The target is an opine dehydrogenase domain-containing protein from Ochrophyta.

Target sequence: MRLSTLAQLLLLTSSTTVAWTTVPNNANTCRSLSQTTSLNASRGAKKWSRKKAWLEKRGFTEESEPLSATTSTNSSSETSSSSSSGLCTVVGGGRIGSLLSSKGETILLKRGDTIDPDGSGPILLATRNDALDSIVDNCPPNRRKDLVFLQNGYLDTFLESKGLLDNTQALLYLSVPALGVEAVDGITSVNPEGLTASTGEWAQALSDRLGSLDLKCNVVGMEEYRPAMFEKLIWISTYMLVGTAKSCTSVGQAGSDYTALVESVVTELVTAVSKKEGISFPEGTMARLAAYTDVVSDFPCGVKEFEWRNQYFYNLGDEECPIHNGLLRECAEGGKLGFELP

Starting minibinder sequence: GEEEFSEEYQERIFELTEEALDELQELIEDFEEFLEETEDEEDREDIEELIEELQHAREVLQYYKDNENAKGIVKYVRRYGPYFESLKEGIE

Predicted complex (target, then binder):
């Protein structure tokens, strides 16, 4: 059977040895190691099996796979967990939720499922930001303290309105390229300790779960967490916006082709946050953001979840954020936003 | 990573990348056909997301190829290649 071109390219580019990493004096062309594409695709399947296999791997809501097996295994089954990670409830079966449920004792819930009022342990919210209101409102009052917020963006207004500002939060720099694909940690040349951080009562439990997956997580106090959270908000609000406004293929192109503009926006937003929030950023912001951009250089650009991200700066006004807001209007005039600017 | 890719290795990467762009286009077209046959709103949204991911993959690989950036291709294929191969095998 002839391998597809994608499979041939994958084999050629796979390198865990030096067999083809140097000048080819060994003449052993391109077969360094067999790295089996281990995804359990349904072979011999027809079109309907392809859709089903894809849905299963993407974690889509049509009974594709993870919830039926996980629920039975995690609750009262005889599955013994000797993992160092304690019980977690995970809400959301997408990329992050599936990752967090892949090891360790887990109760996996869809966003509409009921949180057990008699349960214990952290409740990891691996959903989009727009699901948070419903999840919090439907959470049993005695379990609200156990909610762990993993979302990108500025959450303080929402959390304050729910009385949950003291809840555990995490700033996830890891990425899951697709459902079922191995996660890439947010380790950079500038931050070899990793950029993922968590604060709050359940931060250590989250760190333990991520550690069981070989992913770093720094447990920190709120004083250290807040500048880090705003720094990521600035990264999102800058690189995704510049890349969209300039029609870049990826955030890496935004960083390389529009460096001066990126630096101007970052400087503007750092100044605005420092003034508004009364915080100080550790020196070296641009170096940290550039190093992270190198790690995720192929991420597509897009202004998403505006109400939770760029809106923070948009609402500061044009006197504070003239470059940022000008770029948003440029995107809007160019038809590059999926929403109307307020 | 490696300081120097041989010229032969780079040329092989570019050749396979050109053919892989065609294969990704075939995947896009196949899922566009399934999108037309799909009525469920949630399924349509998920299929549209996959199509966008495939389109972006083509744009990135084309960009790296046009700039003769073999290292960019290698990094990208190592990260996403297993996923795209699984999709190709599922379709046949």
């Amino acid at each position: 059977m002839r391998l597809s071109t994608l499979a041939q390219l994958l084999l050629l580019t796979s390198s865990t040895t030096v067999a083809w990493t140097t000048v080819p004096n060994n003449a052993n062309t391109c077969r360094s190691l067999s790295q089996t594409t281990s995804l359990n695709a349904s072979r011999g399947a027809k079109k309907w099996s392809r859709k089903k296999a894809w849905l299963e791997k993407r974690g889509f809501t049509e009974e594709s796979e993870p919830l039926s097996a996980t629920t039975s295994t995690n609750s009262s089954s005889e599955t013994s967990s000797s993992s160092s990670s304690g019980l977690c409830t995970v809400v959301g079966g997408g990329r992050i939720g599936s990752l967090l449920s892949s090891k360790g004792e887990t109760i996996l819930l869809k966003r509409g499922d009921t949180i057990d009022p008699d349960g214990s342990g952290p409740i990891l919210l691996a959903t989009r930001n727009d699901a948070l209101d419903s999840i919090v409102d439907n959470c049993p009052p005695n379990r609200r303290k156990d909610l762990v917020f993993l979302q990108n963006g500025y959450l303080d207004t929402f959390l304050e309105s729910k009385g949950l500002l003291d809840n555990t939060q995490a700033l996830l720099y890891l990425s899951v390229p697709a459902l079922g694909v191995e996660a890439v940690d947010g380790i950079t040349s500038v931050n070899p300790e990793g950029l993922t951080a968590s604060t709050g009562e359940w931060a250590q439990a989250l760190s333990d779960r991520l550690g069981s997956l070989d992913l770093k997580c720094n447990v920190v106090g709120m004083e250290e967490y807040r500048p880090a959270m705003f720094e990521k908000l600035i990264w999102i609000s800058t690189y995704m916006l510049v890349g969209t406004a300039k029609s870049c293929t990826s955030v890496g192109q935004a960083g390389s082709d529009y460096t001066a503009l990126v630096e101007s926006v970052v400087t503007e937003l750092v100044t605005a946050v420092s003034k508004k929030e009364g915080i100080s950023f550790p020196e070296g912001t641009m170096a940290r953001l550039a190093a992270y951009t190198d790690v995720v250089s192929d991420f597509p650009c897009g202004v998403k979840e505006f109400e939770w991200r760029n809106q923070y700066f948009y609402n500061l006004g044009d006197e504070e954020c003239p470059i940022h807001n000008g770029l948003l209007r440029e995107c809007a005039e160019g038809g590059k936003l999926g929403f109307e600017l307020p | 990573g490696e300081e120097e890719f041989s010229e032969e290795y780079q040329e092989r990467i570019f050749e396979l990348t050109e053919e892989a762009l065609d294969e990704l286009q075939e995947l896009i077209e196949d899922f566009e056909e399934f999108l037309e046959e799909t009525e469920d709103e949630e399924d349509r949204e998920d299929i549209e997301e996959l199509i966008e991911e495939l389109q972006h993959a083509r744009e990135v690989l084309q960009y790296y190829k046009d700039n003769e950036n073999a290292k960019g291709i290698v990094k990208y294929v190592r990260r996403y290649g297993p996923y795209f191969e699984s999709l190709k095998e599922g379709i046949e």

All structures and binding effects described here are computed predictions, not experimental measurements.

## Mutant 1

What does S6→A + F34→D do to the starting binder?

Predicted binding stays about the same, so the start remains the running best. Neither S6, in a binder loop, nor F34, on helix 1, has a steady target contact to lose. The mutant cannot be placed reliably on the target, leaving its contacts unknown.

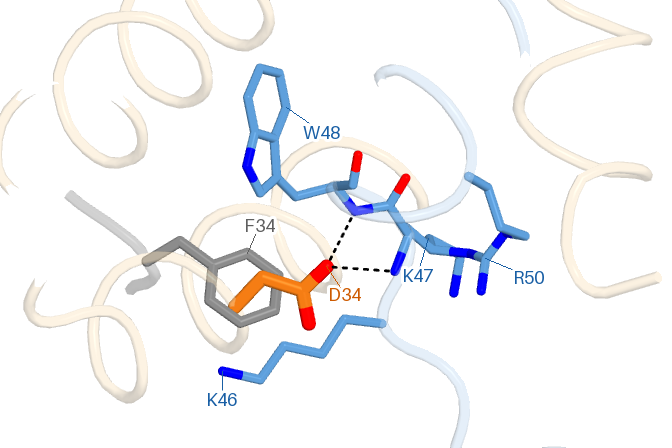
F34→D is shown with the old side chain in gray, the new one in orange, and target K46, K47, W48 and R50 in blue. Throughout, dashed lines are the polar contacts of just the one model drawn; only those that persist from model to model count as bonds in the text.

## Mutant 2

How does the binder respond to F34→Y + F84→Y?

It is an equally good predicted binder, and neither mutation is kept. Each adds a hydroxyl to a little-used ring: binder F34 has no lasting partner, and F84 on helix 3 only grazes target L6. Where the tyrosines would sit is uncertain.

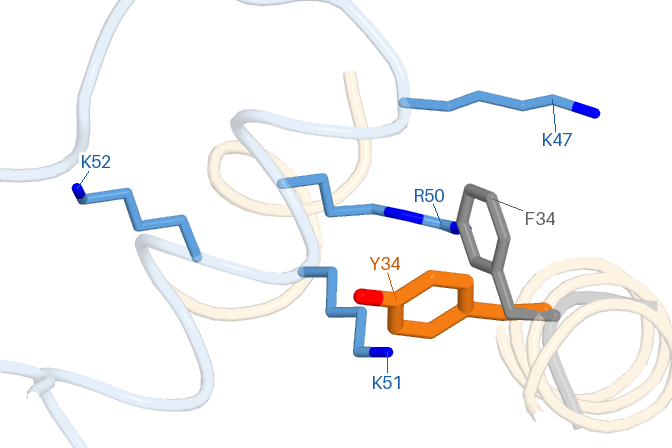
F34→Y is overlaid on the earlier pose, with target K47, R50, K51 and K52.

## Mutant 3

What happens with P82→R + E85→V + L87→A, all on helix 3?

This is a better predicted binder and becomes the running best. Binder R82 rests against target L10, as the proline does. V85 gives up the glutamate's hydrogen bonds to target S4 and A7 and lies against L6 and A7, a nonpolar patch that plausibly suits valine. A87 replaces leucine's packing against target W54 with a hydrogen bond from its backbone. The binder also shifts and sheds some contacts elsewhere, so no single mutation can take the credit.

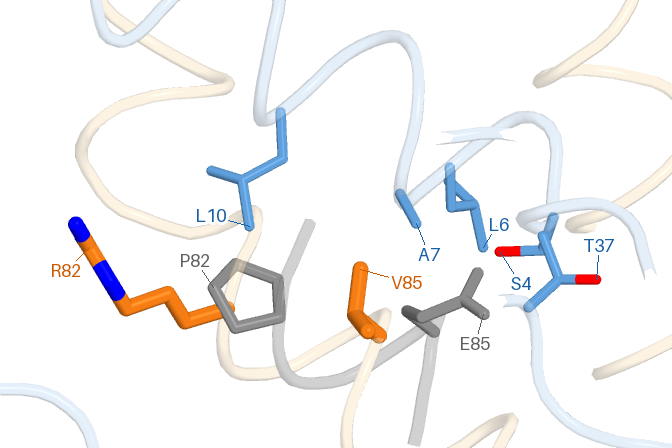
E85→V and P82→R appear with target S4, L6, A7 and L10.

## Mutant 4

Does A20→L + D46→L + L50→F change predicted binding?

Hardly, and the running best stands. On helix 1, L20 settles against target L6, which alanine only brushes. On helix 2, L46 finds new partners in target L55, R58 and G59, while F50 keeps target W54 and adds R58. However, the binder moves, and its L16 and E23 lose contacts with target L12, S4 and L6. Those losses may cancel the added packing.

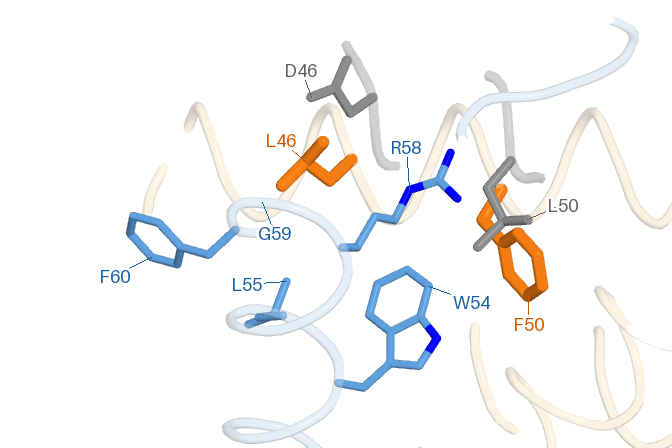
D46→L and L50→F are drawn with target W54, L55, R58 and G59.

## Mutant 5

What is the effect of L16→N + F31→Y + F34→I on helix 1?

The combination is predicted to diminish binding sharply and is dropped. In the running best, binder L16 nestles against target Q8, L9 and L12, F31 against target W54, and F34 against target K51. Polar asparagine probably suits the leucine-rich patch badly, but three contact positions change together and the mutant has no dependable pose to tell their effects apart.

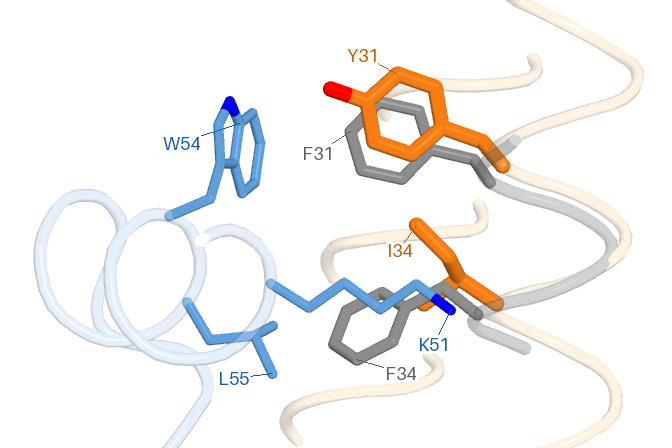
F34→I and F31→Y are overlaid on the earlier pose, with target K51, W54 and L55.

## Mutant 6

How does E37→D + Y83→Q fare?

It is a poorer predicted binder and is set aside. Binder E37 on helix 1 has no stable contact, whereas Y83 on helix 3 lies against target A178, L179 and V181. Losing an aromatic ring from that nonpolar loop is the likelier cause, though the new contacts cannot be modelled with confidence.

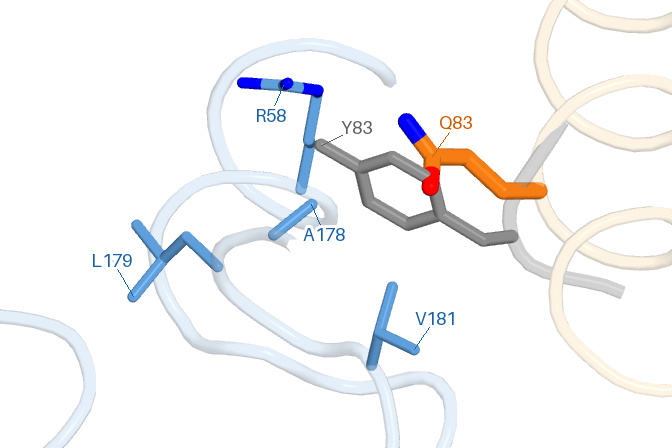
Y83→Q is shown with target R58, A178, L179 and V181.

## Mutant 7

What comes of A20→H + F31→S, both on helix 1?

The result is a much poorer predicted binder, so the running best stays. Binder A20 lightly touches target T5, L6 and L9, and F31 leans on target W54. Serine cannot supply a ring's packing surface. Because mutant 4 tolerates leucine at position 20, any cost of histidine may reflect polarity or shape more than size. Without a reliable pose, both explanations remain inferences.

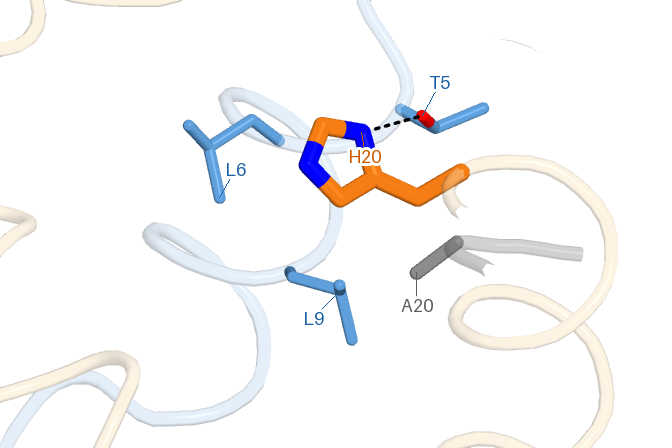
A20→H appears with target T5, L6 and L9.

## Mutant 8

What does V60→L + G90→A do?

The pair is predicted to boost binding greatly and is carried forward. On helix 2, V60 contacts target T249, while the longer L60 reaches target D298. On helix 3, G90 only skims target K51 and W54, while A90 sits against W54. Binder E49 also gains a salt bridge to target R58, and binder H56 a hydrogen bond to the D298 backbone. The extra carbons may fill gaps, and alanine may steady the helix, but their contributions are not separated.

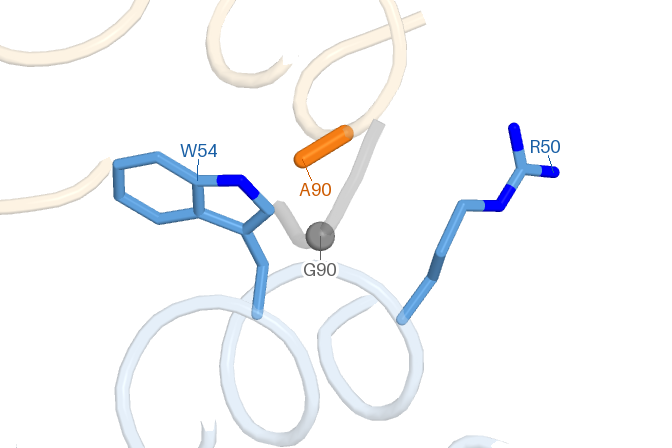
G90→A is drawn with target R50 and W54.

## Mutant 9

How does E42→D + E53→F, on helix 2, compare with the running best?

It is a better predicted binder and takes over. D42 forms a salt bridge with target R111, which the glutamate scarcely meets. F53 trades salt bridges with target R58 and R95 for packing against target P177, A178 and V181, a nonpolar surface likely to welcome a ring. The pose shifts too: helix 1 gains contacts with target T5, L6 and K51, while binder E49 and Y83 lose their bonds to R58. Either mutation could drive the gain.

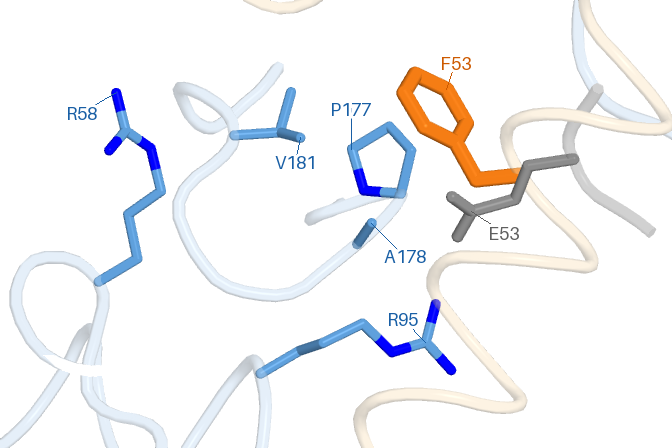
E53→F is shown with target R58, R95, P177, A178 and V181.

## Mutant 10

Does K71→N + E92→Q make a difference?

Predicted binding is essentially unchanged, and the pair is not kept. Binder position 71 on helix 3 has no steady partner with either residue. At the binder's tail, Q92 loses the backbone hydrogen bond that E92 makes to target R50, suggesting that this bond matters little.

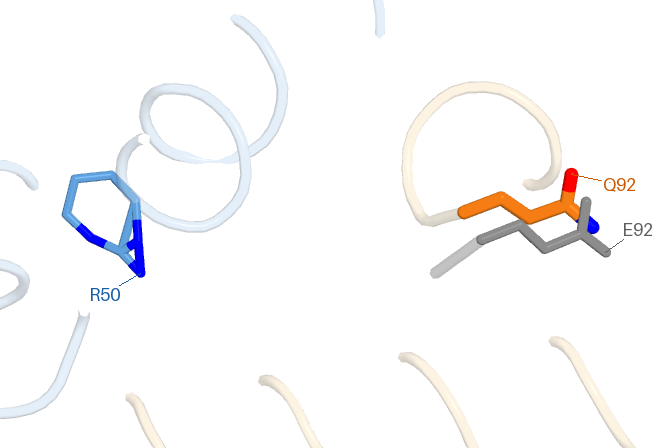
E92→Q appears with target R50.

## Mutant 11

What follows from L16→S + F34→Y + H56→N?

These mutations are predicted to diminish binding severely and are discarded. On helix 1 of the running best, L16 contacts target T5, Q8, L9 and L12, and F34 now lies against target K51, K52 and L55. On helix 2, H56 touches target P300 and hydrogen-bonds to the D298 backbone. The mutant's placement is uncertain. As in mutant 5, a polar residue at binder position 16 is a suspect, but both mutants also alter F34.

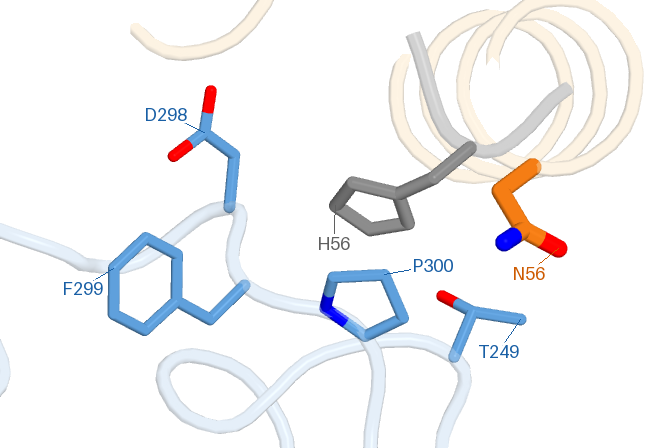
H56→N is drawn with target T249, D298, F299 and P300.

## Mutant 12

Where does D43→E + K71→N + I91→L leave predicted binding?

It stays roughly level, and the running best is retained. On helix 2, D43 hydrogen-bonds to the backbone of target T61 and E62, whereas the longer E43 only grazes target K52. On helix 3, position 71 again has no steady contact, and L91 gains a backbone hydrogen bond to target R50. Other contacts disappear, including that between binder S86 and target W54. The contacts do not explain why these losses cost so little.

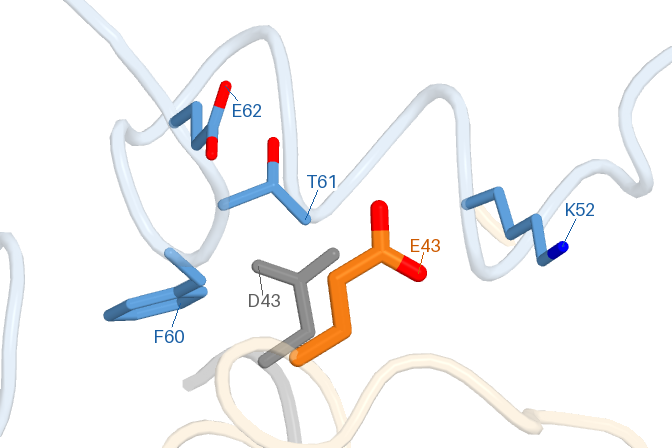
D43→E is shown with target K52, F60, T61 and E62.

## Mutant 13

How does A20→V + E23→D + F34→M, on helix 1, turn out?

It is a comparable predicted binder and is not adopted. V20 extends alanine's contact with target L6 to T5 and L9. The shorter D23 still touches L6 but loses glutamate's hydrogen bonds to target T5 and L6. M34 holds target K51 and L55 but lets go of K52. Added nonpolar packing may offset the lost bonds.

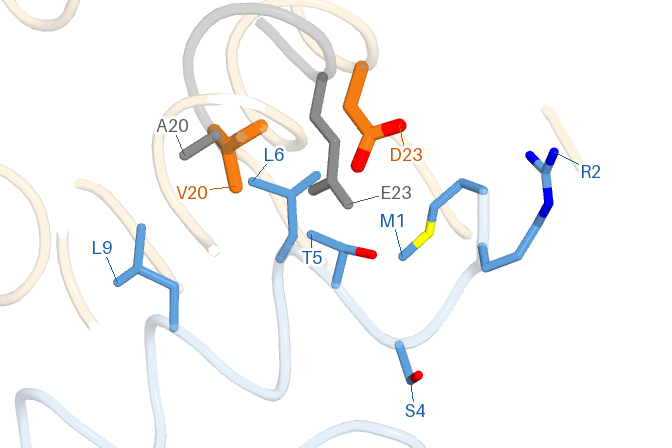
E23→D and A20→V appear with target S4, T5, L6 and L9.

## Mutant 14

What results from F53→K + E89→W + E92→K?

This mutant is a poorer predicted binder and is not kept. On helix 2, K53 still touches target A178 and hydrogen-bonds to the P177 backbone, but it loses target V181 and brings a positive charge near target R95. Near the binder's end, W89 and K92 both lose backbone hydrogen bonds to target R50. The pose moves, taking binder F31 off target K51, W54 and L55. Repulsion and lost packing may both contribute.

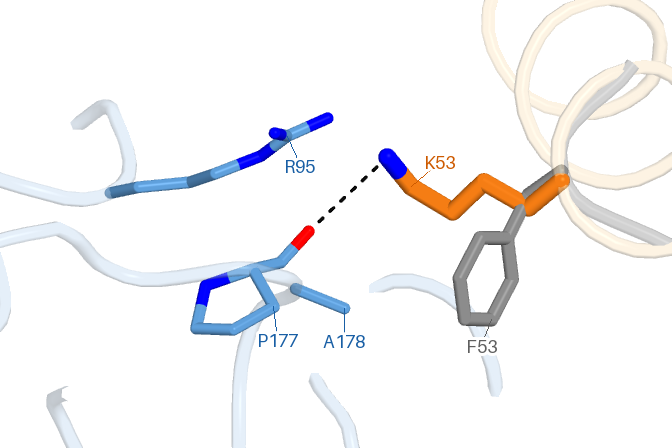
F53→K is shown with target R95, P177 and A178, with the old binder overlaid on the new pose.

## The overall best

Which design comes out ahead?

Mutant 9 does, and it is a far better predicted binder than the start. It carries E42→D + E53→F + V60→L + P82→R + E85→V + L87→A + G90→A.

Final sequence: GEEEFSEEYQERIFELTEEALDELQELIEDFEEFLEETEDEDDREDIEELIEFLQHARELLQYYKDNENAKGIVKYVRRYGRYFVSAKEAIE

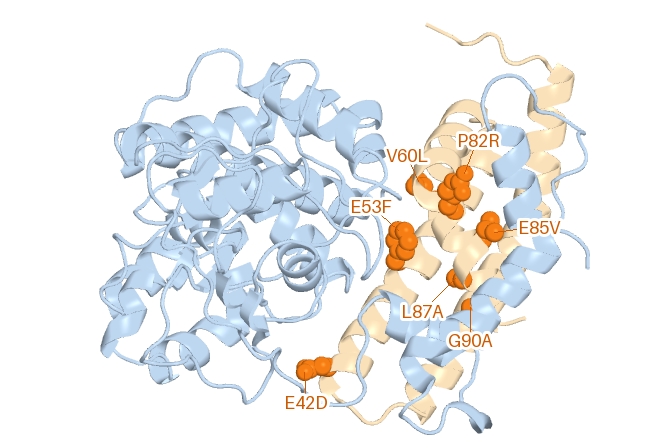
The final complex shows the target in pale blue, the binder in pale orange, and side chains that differ from the start as orange spheres.

## What does this target want from a binder?

The predictions favor nonpolar side chains on three target patches. Binder L16, V77 and V85 cover the helix from T5 to T13. Aromatic F31 and F34, with small A87 and A90, meet the target helix around W54. Aromatic F53 and Y83 lie on the target loop from P177 to V181.

Around these patches, the predictions favor acidic binder residues facing arginines, with D42 and E45 at target R111 and E49 at target R95. They also favor binder H56, L60 and R79 around target D298, offering a hydrogen bond, packing and a salt bridge, respectively.

They disfavor combinations that make binder position 16 polar, remove the ring at 31 or 83, or put a positive charge at 53, although no mutation is tested alone. Extra hydrophobic bulk does not guarantee better predicted binding, perhaps because a shifted binder can lose as much as it gains.